# Side-chain replacements in a nanobody against a thioredoxin-like protein

The target is a thioredoxin-like fold domain-containing protein from a hydrothermal vent metagenome.

Target sequence: MRVNIQLILGKQTTQSQATQNIWQSTCDDMALSLQVASTENEDGQLLVETLALRTLPALVVDSRVIAVGHPDKISATKILQSLKEKN

Starting nanobody, numbered sequentially along the chain: QVQLVETGGGLVQAGGSLRLSCAASGRTSGIAVMAWFRQAPGTEREFVALIFWDGDTKYADSVKGRFVISRDNDKNMAYLQMNSLKSEDTAIYYCGALQMLRDPVTGELEINIYWGQGTQVTVSS

This is the structural model for those sequences.
């Protein structure tokens, strides 16, 4: 599976760092690359406006929002596994 | 591999108008969005307007009805027509571009973001 996976964060907080760690760990487990952006810089702000993101953090795959909020590791794994079953 | 150059900034009286231009050069295929952001002294960079390849637009509330974004896809240009300018519009205006490319071999979607150097707009009262 070849996908562009991007995590878009709001303000840097302990919770946002924990969510980043969960998504990074989940991507690492599945040999997927994760790109991270934040609204604390212009790249993240442009992505938020372009994709009309209403809730952050957001996981975006191929320009589509796949998940929002702060999933635990089990939920994050299920979400990415469902992407892999689609060839 | 995309370069963005802004022009058209300057000093203008309140109530006046300016038109900013942004020229994209280099490997410009796949530029899905062109945008304007601005940054005033002591503030964070903020969204002003964006335009999609198909002409759809989005504006910050603070500029709606006064600013108009447009693009010329053949020339890889974006424009920001700024009317009814106010002192609070004083800022460095930055052009941004979001490029979406699909790798023909791997099938991966590549998203690239580029920024220009900025152009100063100063609105005097």
């Amino acid at each position: 599976m070849r996908v562009n996976i991007q995590l878009i964060l709001g303000k840097q907080t302990t919770q946002s760092q924990a969510t980043q760690n969960i998504w990074q760990s989940t991507c690492d487990d599945m040999a997927l690359s994760l790109q991270v952006a934040s609204t604390e810089n212009e790249d993240g702000q442009l992505l938020v406006e372009t994709l009309a993101l209403r809730t952050l953090p957001a996981l975006v795959v191929d320009s589509r929002v796949i998940a929002v909020g702060h999933p635990d590791k089990i939920s994050a794994t299920k979400i990415l596994q469902s992407l892999k079953e689609k060839n | 591999q995309v370069q963005l150059v802004e022009t058209g900034g300057g000093l203008v009286q309140a109530g006046g108008s300016l038109r900013l231009s942004c020229a994209a050069s280099g490997r410009t295929s796949g530029i899905a969005v062109m945008a304007w952001f601005r940054q005033a002294p002591g503030t964070e960079r903020e969204f002003v307007a964006l335009i999609f390849w198909d002409g759809d637009t989005k504006y910050a509330d603070s500029v709606k009805g006064r600013f108009v974004i447009s693009r010329d896809n053949d020339k890889n240009m974006a424009y920001l027509q700024m009317n009814s300018l106010k002192s609070e519009d004083t800022a460095i205006y930055y052009c941004g571009a979001l490029q979406m490319l699909r790798d023909p071999v791997t099938g991966e979607l590549e998203i690239n973001i580029y920024w220009g150097q900025g152009t100063q707009v100063t609105v005097s009262s």

Every structure and every change in binding described here is a prediction, not a measurement.

## 1. Phe52Arg and Asn112Thr

Before the binder replacements Phe52Arg and Asn112Thr go on an order sheet, are they expected to hurt binding? Yes, predicted binding suffers. In CDR2, Phe52 only grazes target Thr50, whereas arginine packs against it and hydrogen-bonds to its backbone. CDR3 position 112 makes no lasting contact with either side chain. These contacts do not explain the loss, and the starting design remains the baseline.

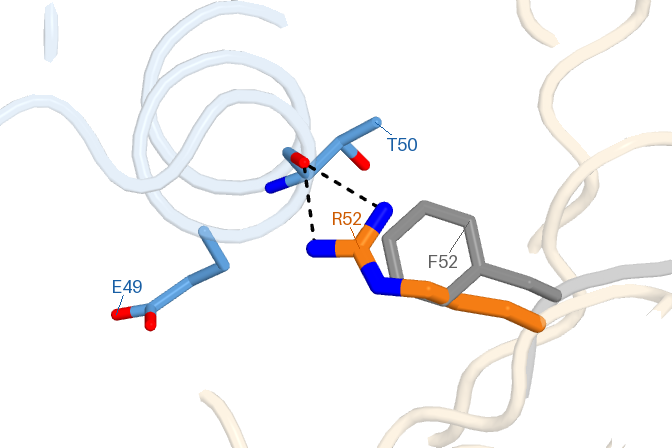
Phe52Arg beside target Glu49 and Thr50, with the old side chain gray, the new one orange and target residues blue. Throughout, dashed lines are the polar contacts of just the one model drawn; some don't hold up in repeat predictions, and the text doesn't count them.

## 2. Leu50Trp and Thr106Asn

With Leu50Trp and Thr106Asn, is modelled binding tightened or loosened? Greatly loosened, by the look of it. In the baseline, CDR2 Leu50 rests on target Glu49, while CDR3 Thr106 packs on target Arg2 and makes a backbone hydrogen bond to it. The variant cannot be placed reliably on the target. Tryptophan may be too bulky, but neither replacement is isolated, and both are dropped.

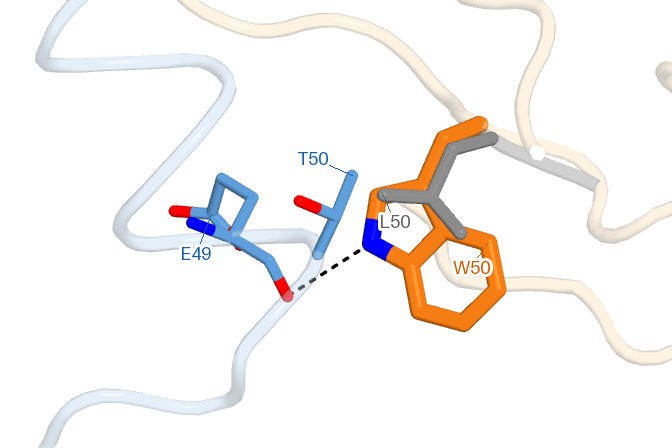
Leu50Trp with target Glu49 and Thr50.

## 3. Leu98Phe and Gly107Glu

Say we engineer Leu98Phe and Gly107Glu into CDR3. Is the prediction a gain, a loss or no real change? A loss. Leu98 lies against Leu46 and Thr50 in a target helix, and phenylalanine trades the Leu46 contact for Leu47. Position 107 only brushes target Arg2 either way. Binder Ile111 now packs on target Asn4, but binder Leu109 loses its backbone hydrogen bond to that residue. The cause is unclear, and the baseline stays.

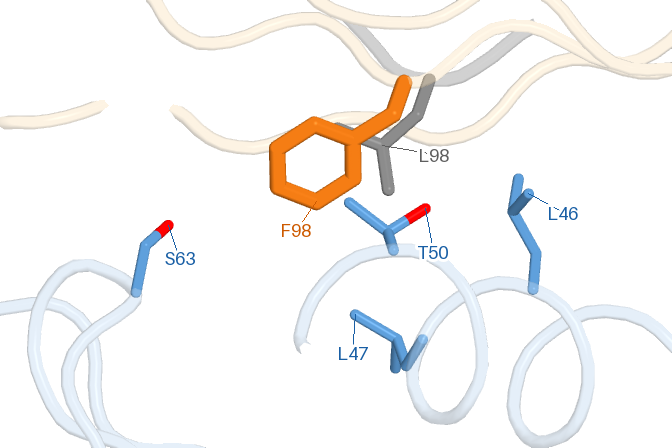
Leu98Phe with target Leu46, Leu47, Thr50 and Ser63.

## 4. Arg102Phe and Leu109Arg

Do Arg102Phe and Leu109Arg, both in CDR3, give better predicted affinity than the baseline has? No, poorer affinity. Arg109 keeps leucine's packing on target Asp62 and adds a salt bridge, but the backbone hydrogen bond to target Asn4 disappears. Phe102 gives up arginine's faint contact with Asp62. A salt bridge must repay the cost of pulling two charges away from water, so it may add little here. Neither replacement is kept.

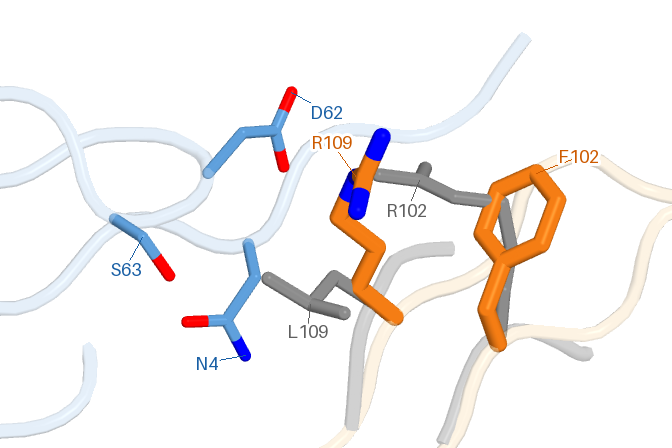
Leu109Arg and Arg102Phe with target Asn4, Asp62 and Ser63.

## 5. Leu98Tyr

Consider Leu98Tyr. Does it raise, lower or preserve predicted binding? It raises it. Like phenylalanine, tyrosine packs on target Leu47 and Thr50, and binder Ile111 settles on target Asn4. Tyrosine also hydrogen-bonds to target Ser63. The gain comes even though binder Arg45 loses its salt bridge to target Glu42, and binder Leu109 its backbone bond to Asn4. A ring tipped with a hydroxyl seems to suit this meeting of nonpolar and polar surface. Leu98Tyr enters the baseline.

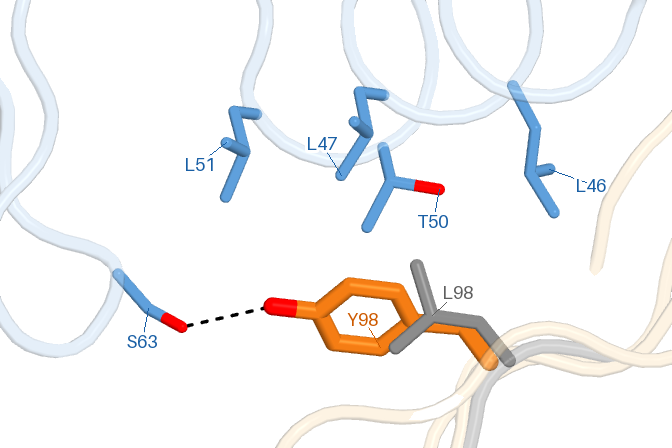
Leu98Tyr with target Leu46, Leu47, Thr50, Leu51 and Ser63.

## 6. Leu50Thr

What is the predicted consequence of Leu50Thr for binding? Decline, and a steep one. Leucine packs against target Glu49, which the shorter, more polar threonine hardly reaches. A new contact between CDR1 Val33 and target Thr50 does not compensate. Even a charged residue such as glutamate offers nonpolar carbons along its stem, and leucine probably has the right size to cover them. The binder keeps Leu50.

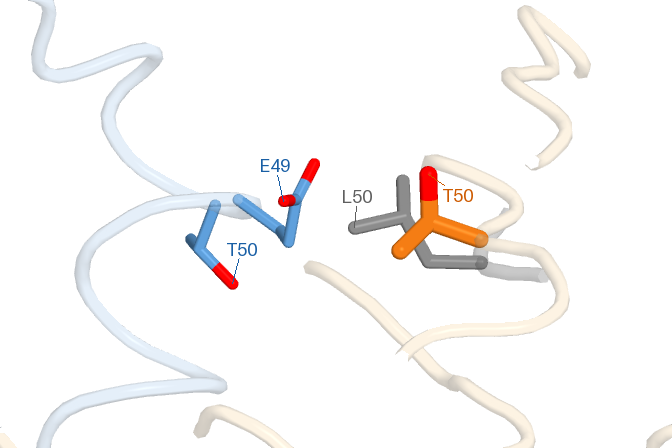
Leu50Thr with target Glu49 and Thr50.

## 7. Ala97Gln and Thr106Val

If we order Ala97Gln with Thr106Val, should we expect binding to be hurt? Yes, predicted binding suffers badly. At the base of CDR3, Ala97 lightly touches target Leu46, and farther along Thr106 packs on target Arg2. No dependable complex emerges for the variant. Glutamine may crowd a spot that fits alanine, though valine's lack of a hydroxyl could also matter. Both are discarded.

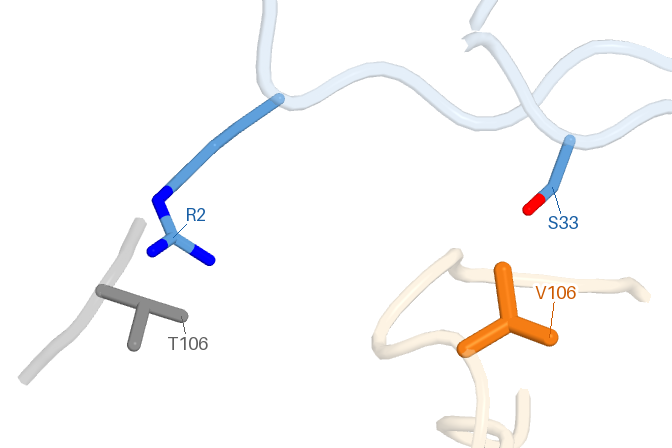
Thr106Val with target Arg2 and Ser33, the variant laid onto the earlier design's pose.

## 8. Tyr98Arg

Does Tyr98Arg tighten or loosen the modelled binding? It appears to loosen it sharply. Arginine retains tyrosine's packing on target Leu47 and Thr50 and the hydrogen bond to target Ser63, so the contacts alone offer no explanation. A flexible, charged side chain may be costly to hold against this partly nonpolar surface. Tyr98 stays in the baseline.

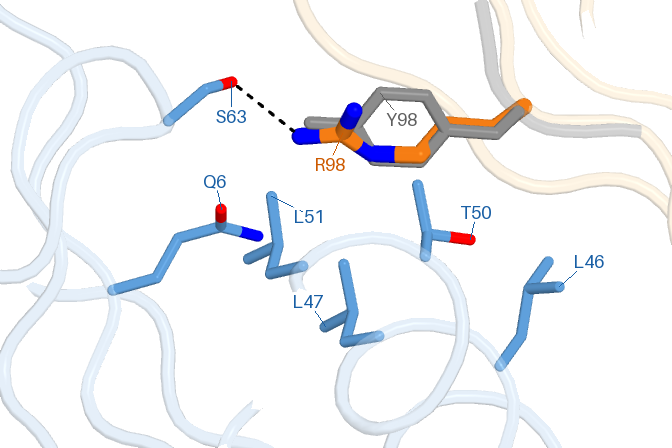
Tyr98Arg with target Gln6, Leu46, Leu47, Thr50, Leu51 and Ser63.

## 9. Ala97Leu and Leu109Phe

Suppose the binder carries Ala97Leu and Leu109Phe. Gain, loss or no real change in predicted binding? A large loss. Position 97 still only skims target Leu46, and position 109 still packs on target Asp62, leaving the drop unexplained. Both variants that enlarge Ala97 fare badly, which hints at limited room, but each carries a second replacement. The baseline is unchanged.

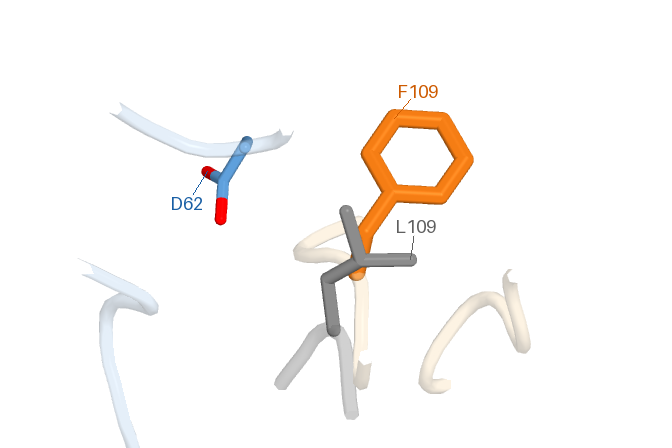
Leu109Phe with target Asp62.

## 10. Thr106Asn and Leu109Val

Is affinity predicted to be better with Thr106Asn and Leu109Val than in the baseline? No, about equal. Asn106 lets go of target Arg2, while Val109 keeps the packing on target Asp62 and adds target Asn4. Binder Val33 also meets target Thr50. Asparagine at 106 is tolerated in this setting, which shifts suspicion for step 2 toward Leu50Trp without proving it. The pair is not carried forward.

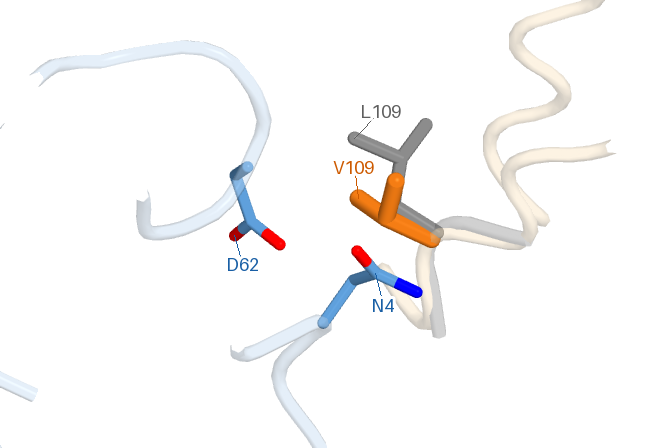
Leu109Val with target Asn4 and Asp62.

## 11. Phe52Arg and Glu108Gln

Take Phe52Arg together with Glu108Gln. Is predicted binding raised, lowered or preserved? Raised. Arg52 again replaces a glancing contact with a hydrogen bond to the backbone of target Thr50. In CDR3, Gln108 keeps glutamate's packing on target Arg2 but gives up the salt bridge. Binder Lys58 also loses its hydrogen bond to the backbone of target Glu49. Phe52Arg was part of a losing pair in step 1, so its partner or its surroundings seem to matter. Both replacements join the baseline, with the credit unresolved.

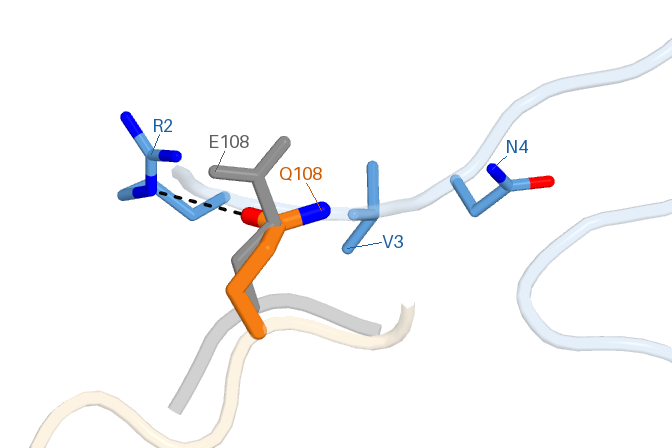
Glu108Gln with target Arg2, Val3 and Asn4.

## 12. Trp53Arg and Ile111Ala

What verdict describes the predicted effect of Trp53Arg and Ile111Ala on binding? Improvement. CDR2 position 53 has no stable target contact before or after. In CDR3, Ile111 packs on target Asn4, whereas Ala111 makes a backbone hydrogen bond to Gln35 on a target strand.

The surrounding loop changes its contacts too. Binder Met100 packs on Asn4, binder Leu109 regains its backbone bond to Asn4, and binder Arg102 hydrogen-bonds to the backbone of target Arg2. Binder Tyr98, Gln108 and Leu109 give up their links to target Ser63, Arg2 and Asp62, respectively. The smaller alanine may let the loop resettle, though its effect is not isolated. Both replacements are kept.

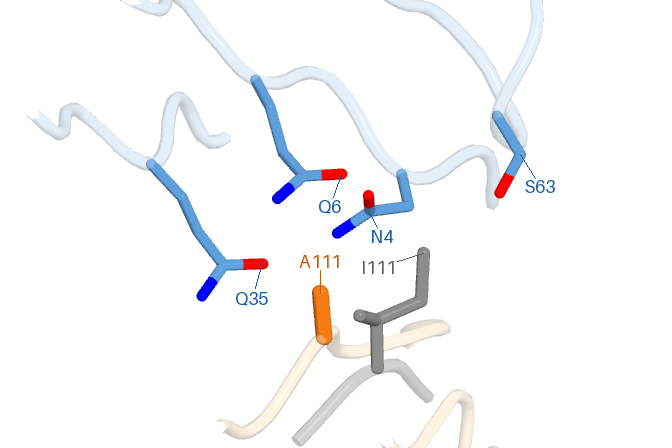
Ile111Ala with target Asn4, Gln6, Gln35 and Ser63.

## 13. Tyr98Trp

Before Tyr98Trp goes on order, is it expected to harm binding? Yes, and the predicted harm is severe. In the current baseline, Tyr98 hydrogen-bonds to target Gln6 and packs on target Leu47 and Thr50. Tryptophan keeps that packing and extends it to target Leu51, but loses the hydrogen bond. Its larger ring probably fits less well and cannot put a polar group where tyrosine does. Tyrosine is retained.

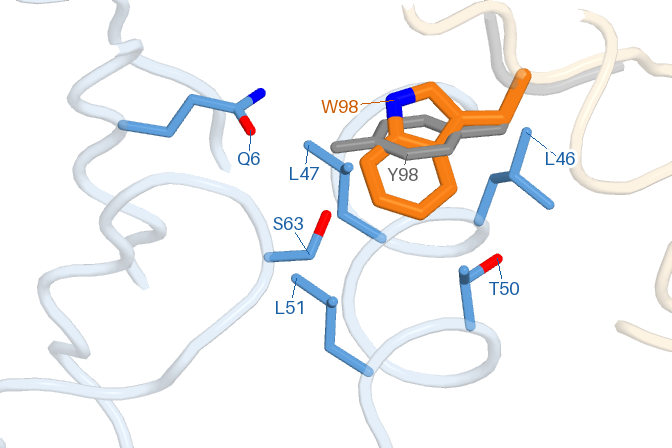
Tyr98Trp with target Gln6, Leu46, Leu47, Thr50, Leu51 and Ser63.

## 14. Arg102Leu and Glu110Arg

With Arg102Leu and Glu110Arg in CDR3, does modelled binding tighten or loosen? It looks tighter. Leu102 packs against target Arg2 in place of arginine's hydrogen bond to its backbone, perhaps relieving repulsion between two positive charges. Glu110 only grazes target Asn4 and Gln35, while the longer Arg110 packs on Gln35.

Binder Gln108 gains a hydrogen bond to the backbone of target Ser33, and the backbone of binder Leu109 bonds with that of target Val3. The loop appears better seated, though either replacement could be responsible. Both become part of the baseline.

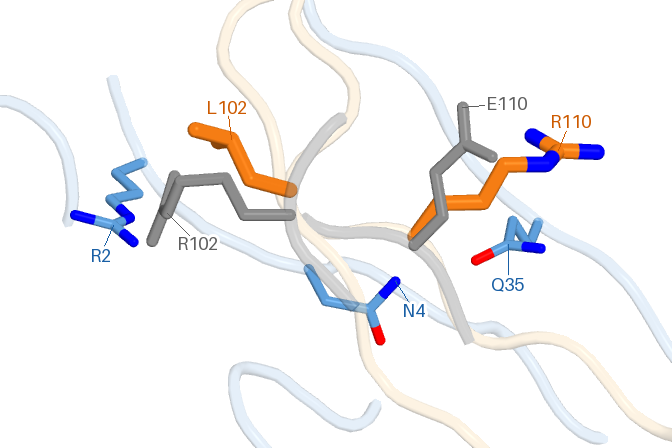
Glu110Arg and Arg102Leu with target Arg2, Asn4 and Gln35.

## 15. Ile113Asp

Say Ile113Asp is built into CDR3. Should we expect a gain, a loss or no real change in binding? A heavy loss. Ile113 packs on Asp43, Leu46 and Leu47 of the target helix, and with aspartate there is no trustworthy model of the complex. The likely reason is that a negative charge replaces a hydrophobic side chain beside two leucines and another aspartate. Ile113 remains.

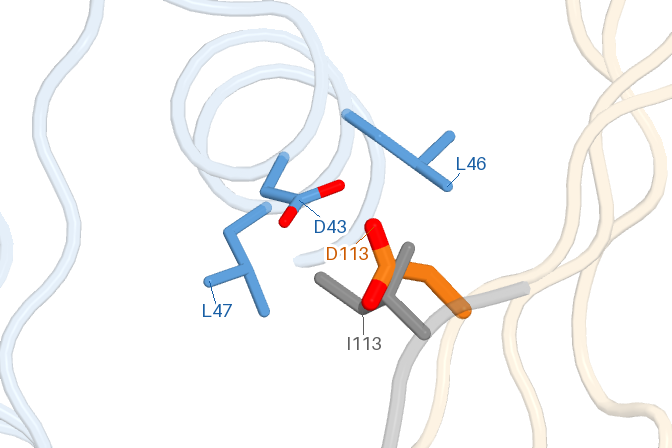
Ile113Asp with target Asp43, Leu46 and Leu47.

## 16. Gln108Glu and Arg110Asp

Do Gln108Glu and Arg110Asp improve on the baseline's predicted affinity? No, it is far poorer. Gln108 packs on target Val3, Leu32 and Ser33 and hydrogen-bonds to the backbones of Val3 and Ser33. Glu108 only packs on target Arg2. Unlike glutamine, a charged glutamate side chain cannot donate hydrogen bonds to backbone carbonyls, which may explain the shift. Asp110 leaves target Gln35 and merely brushes target Asn4.

Binder Tyr98, Met100 and Leu102 also lose their links to target Gln6, Asn4 and Arg2, respectively, while binder Leu109 returns to target Asp62. The two acids together seem to unseat the loop, and neither is kept.

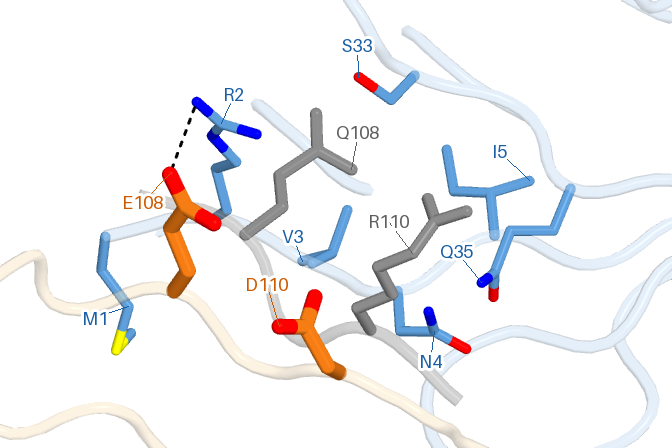
Gln108Glu and Arg110Asp with target Met1, Arg2, Val3, Asn4, Ile5, Ser33 and Gln35.

## 17. Leu102Tyr

Consider Leu102Tyr. Will predicted binding rise, fall or hold? It holds. Tyrosine packs on target Arg2 just as leucine does, and binder Thr106 picks up a contact with target Ser33. Either uncharged side chain seems able to lie along the arginine. With no clear advantage from the ring, the baseline keeps leucine.

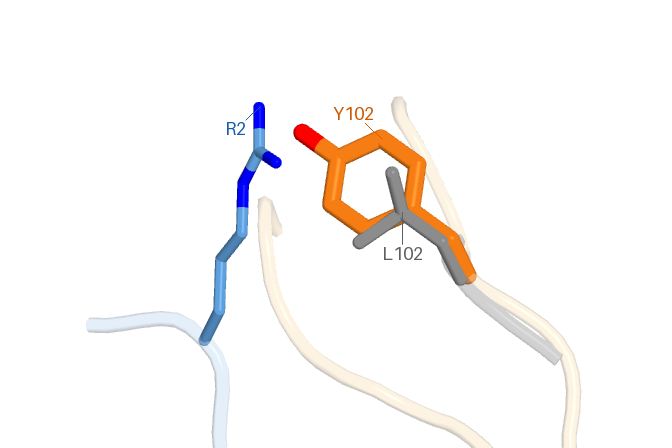
Leu102Tyr with target Arg2.

## 18. Leu109Tyr

What change in binding is predicted for Leu109Tyr? None. Leu109 packs on target Arg2, Val3 and Asn4, and tyrosine loses only the packing on Val3. The backbone hydrogen bonds to Val3 and Asn4 both survive. In this arrangement, position 109 probably contributes largely through its main chain, leaving some freedom in the side chain. Leucine stays.

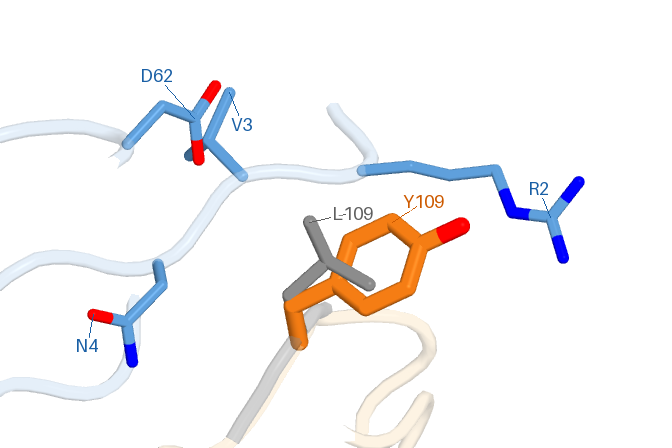
Leu109Tyr with target Arg2, Val3, Asn4 and Asp62.

## 19. Tyr98Asp and Leu109Tyr

Would ordering Tyr98Asp with Leu109Tyr be expected to cost us binding? Yes, predicted binding suffers. Tyr109 behaves as in step 18, where it is neutral alone, so the loss points to Tyr98Asp. The short aspartate loses the hydrogen bond to target Gln6 and only skims target Leu46, Leu47 and Thr50. New packing of binder Leu50 on target Thr50 does not make up for it, and the baseline stands.

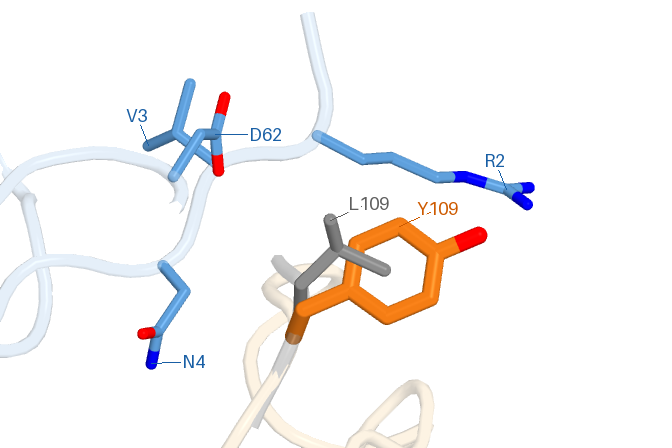
Leu109Tyr with target Arg2, Val3, Asn4 and Asp62.

## The resulting design

The best design is the one from step 14, carrying Phe52Arg, Trp53Arg, Leu98Tyr, Arg102Leu, Glu108Gln, Glu110Arg and Ile111Ala. It is predicted to bind far better than the starting nanobody, and its interface is modelled with confidence.

Final sequence: QVQLVETGGGLVQAGGSLRLSCAASGRTSGIAVMAWFRQAPGTEREFVALIRRDGDTKYADSVKGRFVISRDNDKNMAYLQMNSLKSEDTAIYYCGAYQMLLDPVTGQLRANIYWGQGTQVTVSS

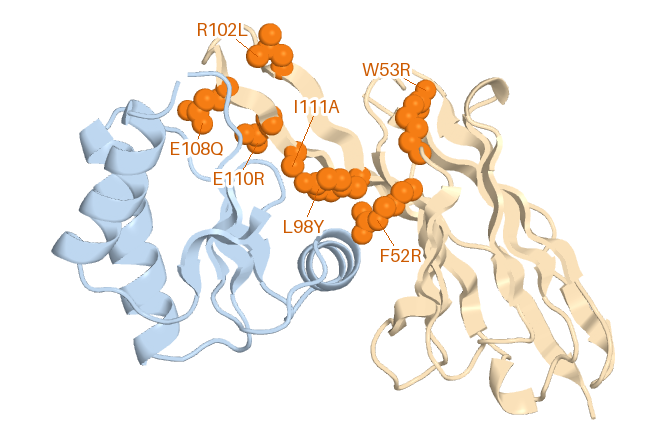
The whole final complex, with the target pale blue, the binder pale orange and the side chains that differ from the start as orange spheres.

## What this target wants from a binder

Along the target's helical surface from Glu42 to Thr50, the predictions favor well-fitted hydrophobic cover. Binder Ile113 lies over target Leu46 and Leu47, and binder Leu50 against target Glu49. Framework residues Phe37, Arg45, Phe47 and Trp115 extend this face, though none is tested. From CDR2, Arg52 bonds to the backbone of target Thr50 and Lys58 forms a salt bridge with Glu49. At binder position 98, tyrosine is the best side chain tried, combining packing on the helix with a hydrogen bond to target Gln6.

At the target's N-terminal stretch and around its Ser33 and Gln35, the predictions favor a CDR3 that hydrogen-bonds through or to backbone. The favored binder combination is a neutral amide at 108, arginine at 110 and a small residue at 111, although each arrives as part of a pair. Leucine or tyrosine serves at 102 and at 109.

The predictions disfavor threonine at binder position 50, aspartate at 113, a charge or tryptophan at 98, and acids at 108 and 110 together. Extra bulk at 50 or 97 is suspect, on evidence from paired replacements only. An added salt bridge or packing contact does not by itself signal better predicted binding.